Student: A methionine lies on a helix of our target, the mRNA interferase RelE/StbE from Hyphomicrobiales. How does the binder, a nanobody, meet it?

Target: MKTVTYTSAALADLAKHRNRAAKIMDKVERYAADGLGNVKQLTGSPAKRLRVGDFRVIFEETATTITVSRIAPRGGIYD

Starting binder: DVQLQASGGGSVQAGGSLRLSCVASQNIIRNQPVGWYRQVPGSQRERVALILQSFTYLAGSVEGRFTISRDNAKNSIYLQMNNLKPEDSAVYYCRAGPRSRYWGQGTQVTVSS

The predicted pose of the binder on its target:
Amino acid sequence: MKTVTYTSAALADLAKHRNRAAKIMDKVERYAADGLGNVKQLTGSPAKRLRVGDFRVIFEETATTITVSRIAPRGGIYD
Amino acid sequence: DVQLQASGGGSVQAGGSLRLSCVASQNIIRNQPVGWYRQVPGSQRERVALILQSFTYLAGSVEGRFTISRDNAKNSIYLQMNNLKPEDSAVYYCRAGPRSRYWGQGTQVTVSS
Repeated sequence: MKTVTYTSAALADLAKHRNRAAKIMDKVERYAADGLGNVKQLTGSPAKRLRVGDFRVIFEETATTITVSRIAPRGGIYD
Repeated sequence: DVQLQASGGGSVQAGGSLRLSCVASQNIIRNQPVGWYRQVPGSQRERVALILQSFTYLAGSVEGRFTISRDNAKNSIYLQMNNLKPEDSAVYYCRAGPRSRYWGQGTQVTVSS
């Protein structure tokens, strides 16, 4: 299972969307544990996005880590 | 894997207060979300609170009555429970992120009317 870390920007994004924060974190942790989730790699970037309802979780992934950099509503540049 | 030990439970009259604590390593306190959960026999566990660095979350049923905090000097995460109600009676657990598969013993909170 991969170690999940949230950047300061991601924490600020979670705080803006408190009513979804627990669900978002749960989905990120499920992906870190078993690779399940609606994930795409962003074009021209090592970053990926995980869909959680109307939100997109932007992260980078190594063999052992997941680093969440942003959490944004759908319809932005992270679709 | 690291098991977190929840403590601080007990019996209290409705309207009273208790403070639960969870001792964790500095790595867990700094880098992992820690959740407080509660369970009444025969029911699923309910998430009550989360803390991750500066971010905190409280379930609607306890918002305004409970607070979650951390004390890095004591390697501890606290759940301060105020204005307790009989419905808050449960076994309370703390759990760090997806690394902990085991819930540990928990701590019983009993609120009498």

Tutor: Structures and outcomes here are computed and may not reflect real binding. Numbering is sequential along each chain, without an antibody scheme. That methionine, M25, touches binder P33, L52 and F55. F55 also lies against target L14, A15, R18 and A21. This design is our initial reference.

Student: Would F55->Y, in CDR2, strengthen the grip?

Tutor: No, the predicted grip is far weaker. Tyrosine only adds a hydroxyl to the ring beside target M25, yet no reliable placement emerges, so contacts cannot explain the loss.

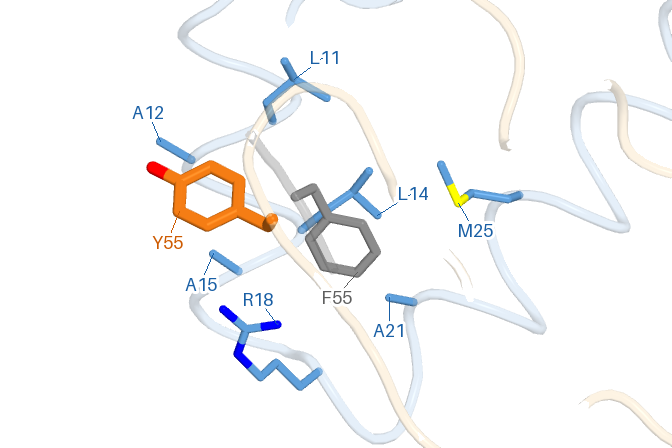
F55->Y is overlaid on the earlier pose near target L14, R18 and M25, with old side chains gray, new ones orange and target residues blue. Here and below, any dashes link polar atoms that lie close in one sampled model; some don't hold up in repeat predictions, and the text doesn't count them.

Student: Do L52->I, Q53->R and F55->L in CDR2, with P98->D in CDR3, make it stick better?

Tutor: No, modelled binding is much worse, and the pose is uncertain. The original CDR2 residues cover a greasy surface including target L11 and M25, while binder P98 touches target E29. Aspartate there might be repelled, but no edit is isolated.

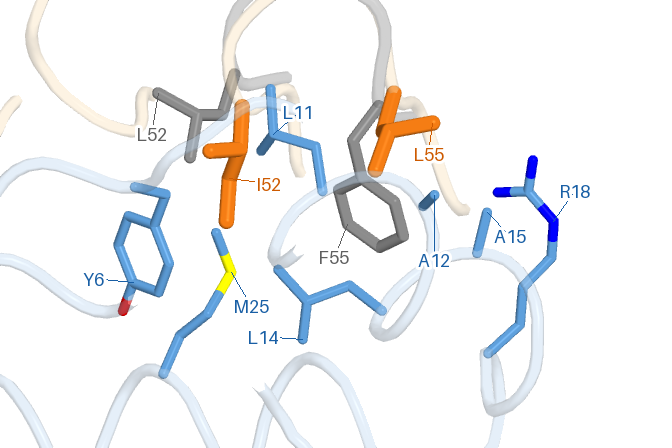
F55->L and L52->I are overlaid on the earlier pose near target Y6, L11 and M25.

Student: True or false: the CDR2 variant L50->I, L52->M, F55->L, T56->S binds less tightly than the reference.

Tutor: True, far less tightly in the prediction, with no dependable pose. Binder L50 normally touches target A22, and T56 makes a backbone hydrogen bond with target R18. These edits keep similar chemistry, so shape may matter.

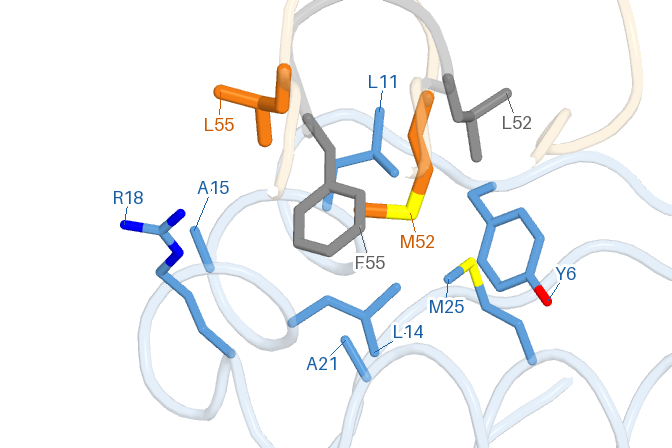
F55->L and L52->M are shown with target Y6, L11, L14 and M25.

Student: Does combining N27->H and Q32->R in CDR1 with F55->Y and Y57->D enhance binding?

Tutor: Yes, predicted binding improves greatly, and this becomes the reference. Binder R32 reaches target M1 and forms a salt bridge with E29, where glutamine only grazed a strand. Binder D57 trades contact with target A22 for a salt bridge to R18, H27 newly touches target T3, and Y55 keeps the ring's contacts. Binder Q53 gains a hydrogen bond to target Y6's backbone, although framework R47 loses its bridge to target D26. Complementary charges plausibly help, but the credit is shared.

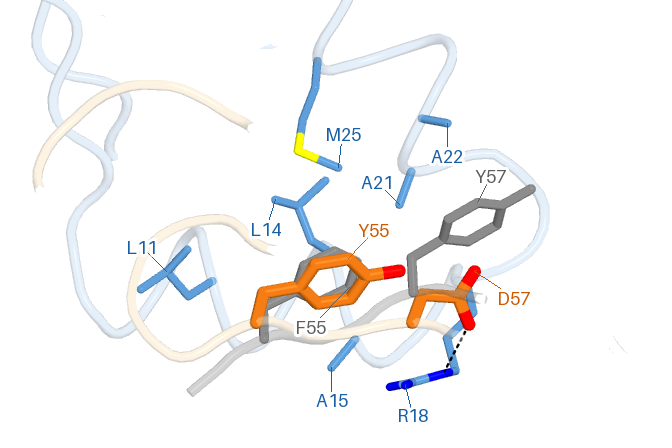
F55->Y and Y57->D are shown with target R18, A22 and M25.

Student: What is the net effect of P33->L, in CDR1?

Tutor: A predicted gain, so we carry it forward. Proline touched target M25 and E29; leucine keeps M25 and makes a backbone hydrogen bond with E29. Unlike proline, it has a backbone NH to offer, though some packing elsewhere disappears.

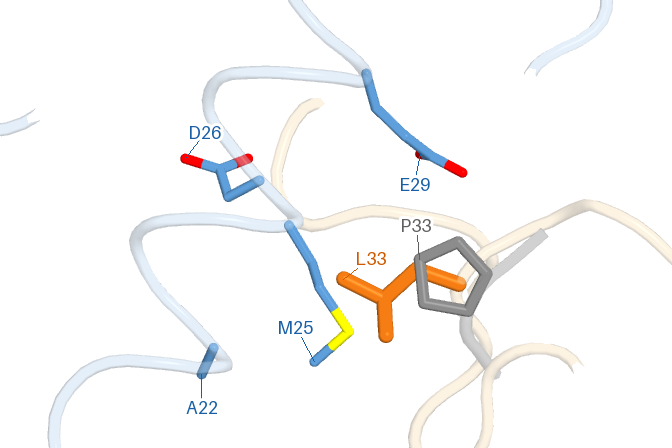
P33->L is shown with target M25 and E29.

Student: Would L33->P, L52->A, S54->T and Y55->F tighten the hold?

Tutor: No, it is expected to loosen. Proline gives up the bond with target E29, alanine no longer reaches target Y6, and phenylalanine loses tyrosine's hydrogen bond to target R18. Binder position 54 still only skims target L11. Any of those losses could contribute.

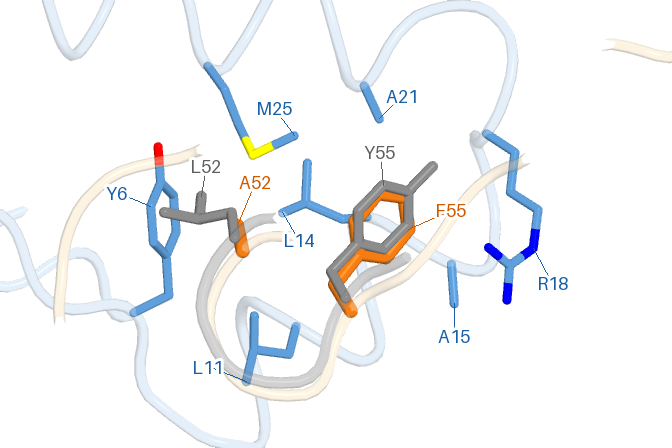
Y55->F and L52->A are shown with target Y6, R18 and M25.

Student: Do N31->H in CDR1 and P98->L in CDR3 help it stick?

Tutor: Yes, modelled binding improves, making this the reference. Histidine keeps asparagine's hydrogen bond to target V4's backbone, and adds packing against V4 and a hydrogen bond to T5. Leucine retains proline's contact with target D26 and also reaches A22. Both cover more surface, so either could be responsible.

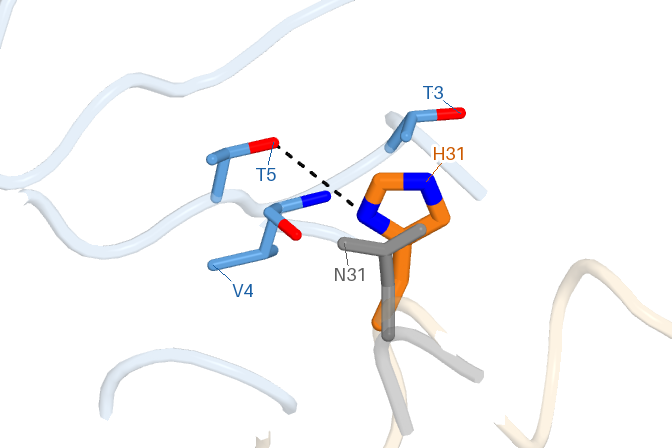
N31->H is shown with target T3, V4 and T5.

Student: True or false: L50->K with Y55->R weakens binding.

Tutor: True, the prediction is far poorer, and the binder's position is unresolved. Both put positive charge where side chains covered nonpolar target residues: A22 for leucine, and L14, A15, A21 and M25 for tyrosine. Burying those charges is probably costly.

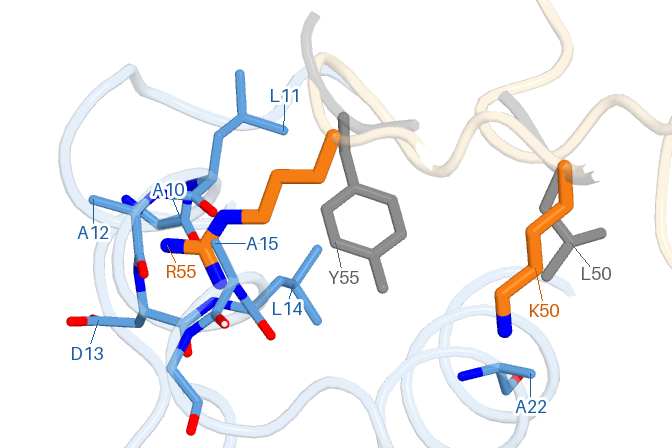
Y55->R and L50->K are overlaid on the earlier pose near target L14, A15 and A22.

Student: Does L33->K with Y55->L enhance binding?

Tutor: No, computed binding falls sharply, without a trustworthy pose. Both original residues touch target M25. Lysine may suit that neighbor poorly despite the nearby acidic E29, and leucine lacks the ring's broad face.

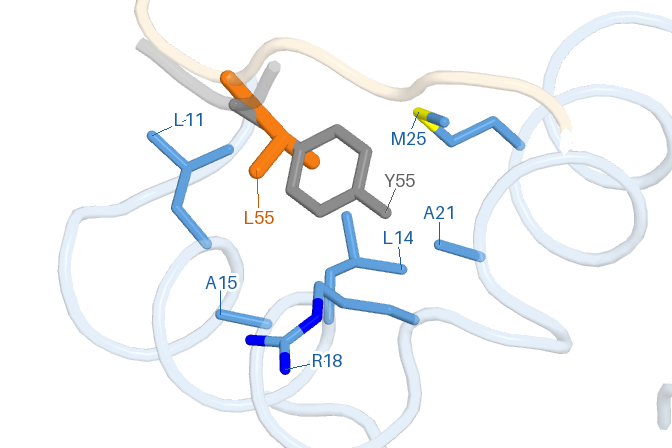
Y55->L is shown with target L14, A21 and M25.

Student: What is the net effect of H31->W, L50->G, L52->M and Y55->S?

Tutor: A large predicted loss, with no settled placement. Glycine and serine remove bulk that covered the target's helices, methionine alters the residue against target Y6, and tryptophan may not reproduce histidine's strand bonds. Their effects cannot be separated.

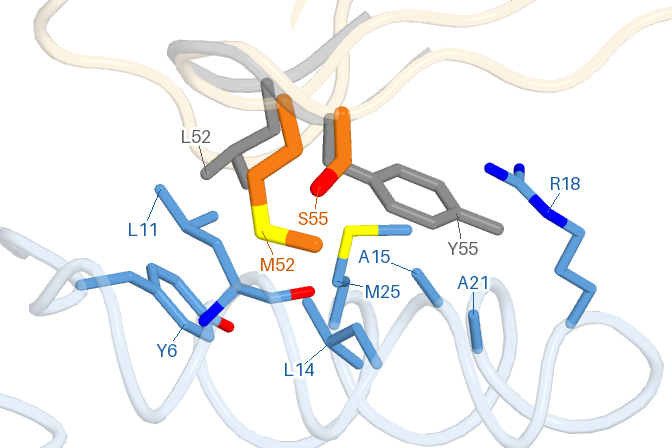
Y55->S and L52->M are overlaid on the earlier pose near target Y6, L14 and M25.

Student: Would Y55->D alone strengthen the grip?

Tutor: No, the modelled grip weakens greatly, and the binder sits differently. Aspartate leaves the patch around target L14 and M25 for T5 and Y6, hydrogen bonding to Y6's backbone. A small charged group apparently cannot replace the ring on that greasy patch.

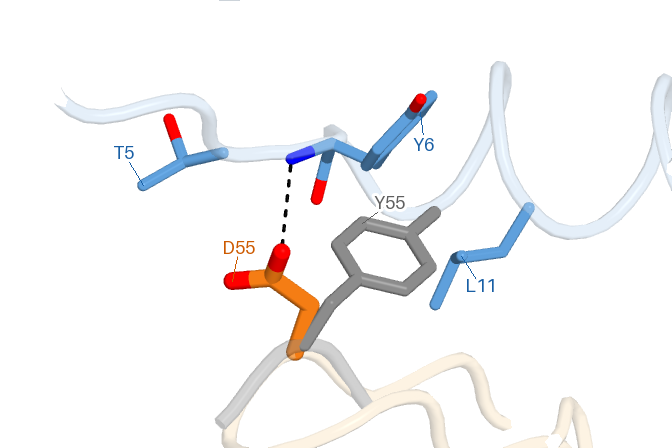
Y55->D is shown with the old binder overlaid on the new pose, near target T5, Y6 and L11.

Student: Does Y55->F make it stick better?

Tutor: No, predicted binding stays roughly level, so the reference keeps tyrosine. Phenylalanine covers the same patch and also touches target R18. The ring seems to matter more than the hydroxyl here. Since tyrosine was so costly in the starting design, its effect appears to depend on the surrounding sequence.

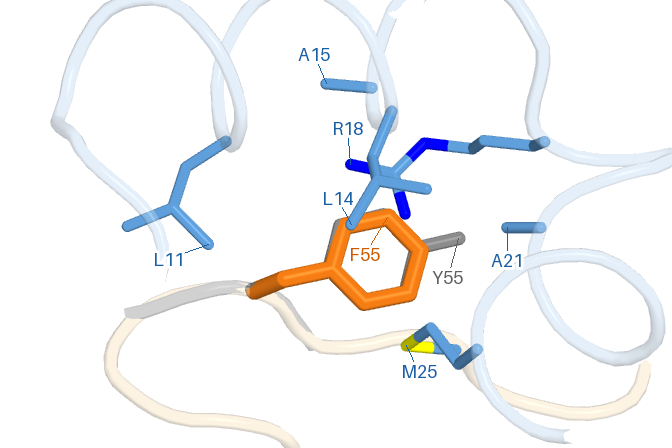
Y55->F is shown with target L14, R18 and M25.

Student: True or false: G97->D, in CDR3, binds less tightly.

Tutor: True, by a wide predicted margin. Glycine only brushes target E29, whereas aspartate brings a like charge beside it. Binder R32 loses its bridge to E29, and H31 its bonds to target V4 and T5. Repulsion or added bulk probably unsettles CDR1.

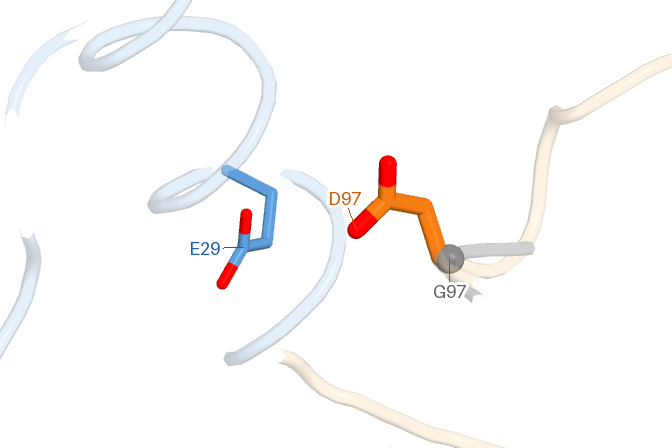
G97->D is shown with target E29.

Student: Does L52->W with L98->I enhance binding?

Tutor: No, it is expected to drop steeply, and no convincing pose appears. Binder L52 fits against target Y6 and M25, where tryptophan may be too bulky. Isoleucine also changes the branching beside target A22 and D26, so the cause is uncertain.

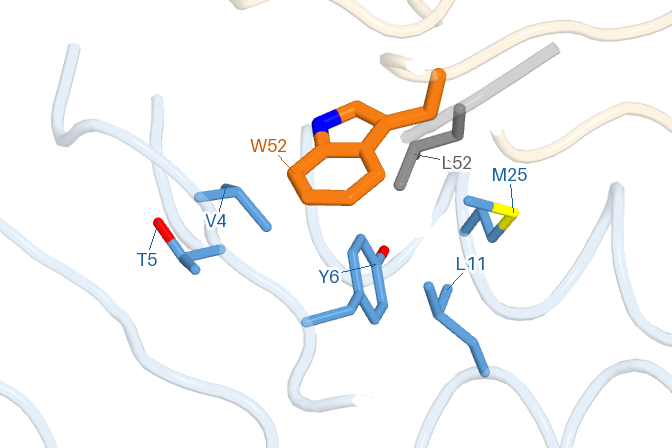
L52->W is shown with target Y6, L11 and M25.

Student: What is the net effect of H31->F, R32->F, T56->S and L98->I?

Tutor: A large computed loss. Binder F31 touches target T5 without histidine's hydrogen bonds, and F32 has no lasting contact, forfeiting the bridge to target E29. Binder S56 keeps its backbone bond with target R18, and I98 actually gains contacts. That points toward the lost CDR1 polar interactions, without isolating them.

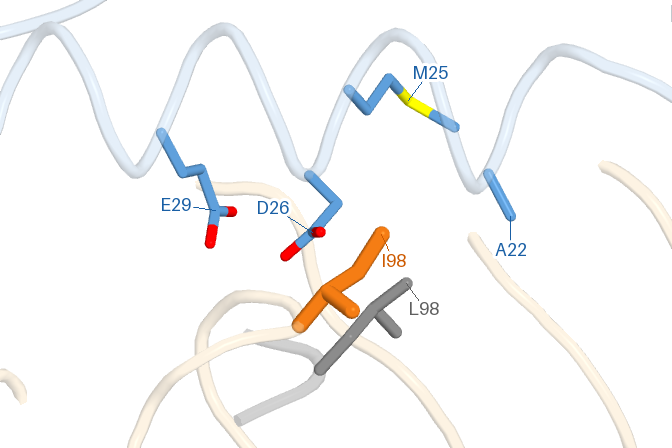
L98->I is shown with target A22, M25, D26 and E29.

Student: Would Q53->T strengthen the hold?

Tutor: No, the predicted hold is far weaker. Glutamine lies along target T5, Y6 and L11 and hydrogen bonds to Y6's backbone; threonine merely grazes L11. Binder H31 loses its strand bonds too. Threonine is polar but probably too short to secure this edge.

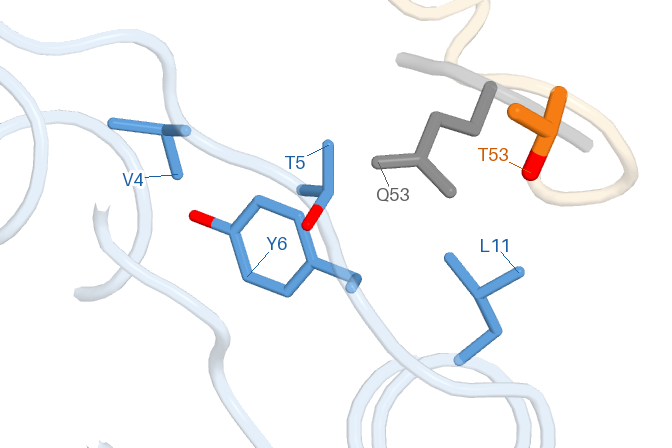
Q53->T is shown with target T5, Y6 and L11.

Student: Does L33->P, by itself, make it stick better?

Tutor: No, modelled binding is about the same, and leucine stays. Proline still touches target E29 but loses the backbone bond and contact with M25. Binder L50 and L98 now reach M25, perhaps compensating, so leucine's earlier advantage seems to depend on its neighbors.

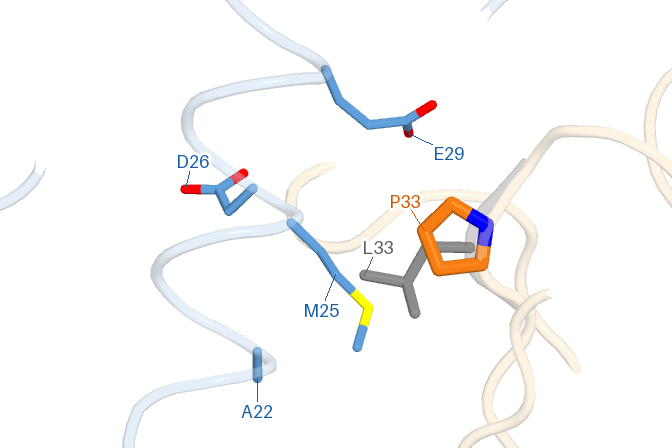
L33->P is shown with target M25 and E29.

Student: True or false: R32->K with S54->D binds less tightly.

Tutor: True, predicted binding is weaker. Lysine keeps the bridge to target E29 but loses arginine's packing against M1 and E29. Aspartate, like serine, hardly meets target L11. The lost packing or the new acid could be responsible.

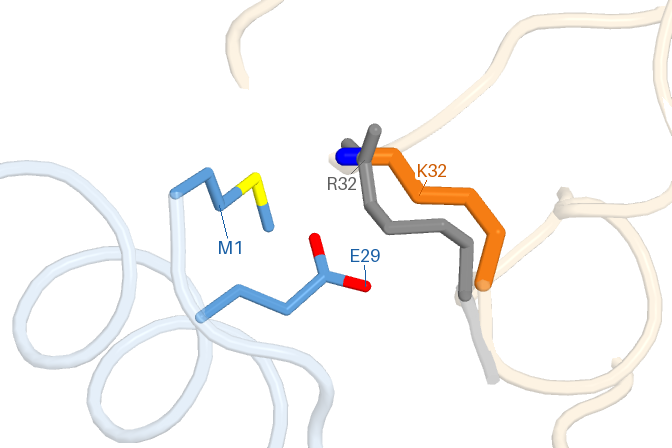
R32->K is shown with target M1 and E29.

Student: Which design comes out best overall?

Tutor: The current reference, carrying N27->H, N31->H, Q32->R, P33->L, F55->Y, Y57->D and P98->L. It has a confidently modelled interface and is predicted to bind far better than the start.

Final binder: DVQLQASGGGSVQAGGSLRLSCVASQHIIRHRLVGWYRQVPGSQRERVALILQSYTDLAGSVEGRFTISRDNAKNSIYLQMNNLKPEDSAVYYCRAGLRSRYWGQGTQVTVSS

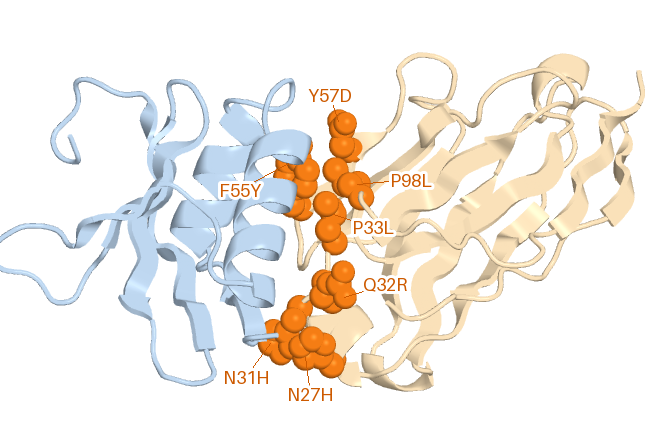
The final complex shows the target in pale blue, the binder in pale orange and side chains differing from the start as orange spheres.

Student: So what does this target want from a binder?

Tutor: The predictions favor a nonpolar center with polar anchors around it. Binder position 55 suits an aromatic ring against target L14, A15, A21 and M25: tyrosine or phenylalanine in the final background. Leucines at binder 50, 52 and 98 cover target A22, Y6, M25 and D26, while 33 accepts leucine or proline.

Along the target's strand, they favor binder H31 and Q53, which hydrogen bond to the backbone of V4 and Y6. Binder R32 pairs with target E29, and D57 with target R18, though neither is varied alone.

They disfavor charged or small residues at binder 55, an acid at 97 beside target E29, and shortening Q53. Evidence against charge at 50 or extra bulk at 52 is weaker, because it comes only from combined edits.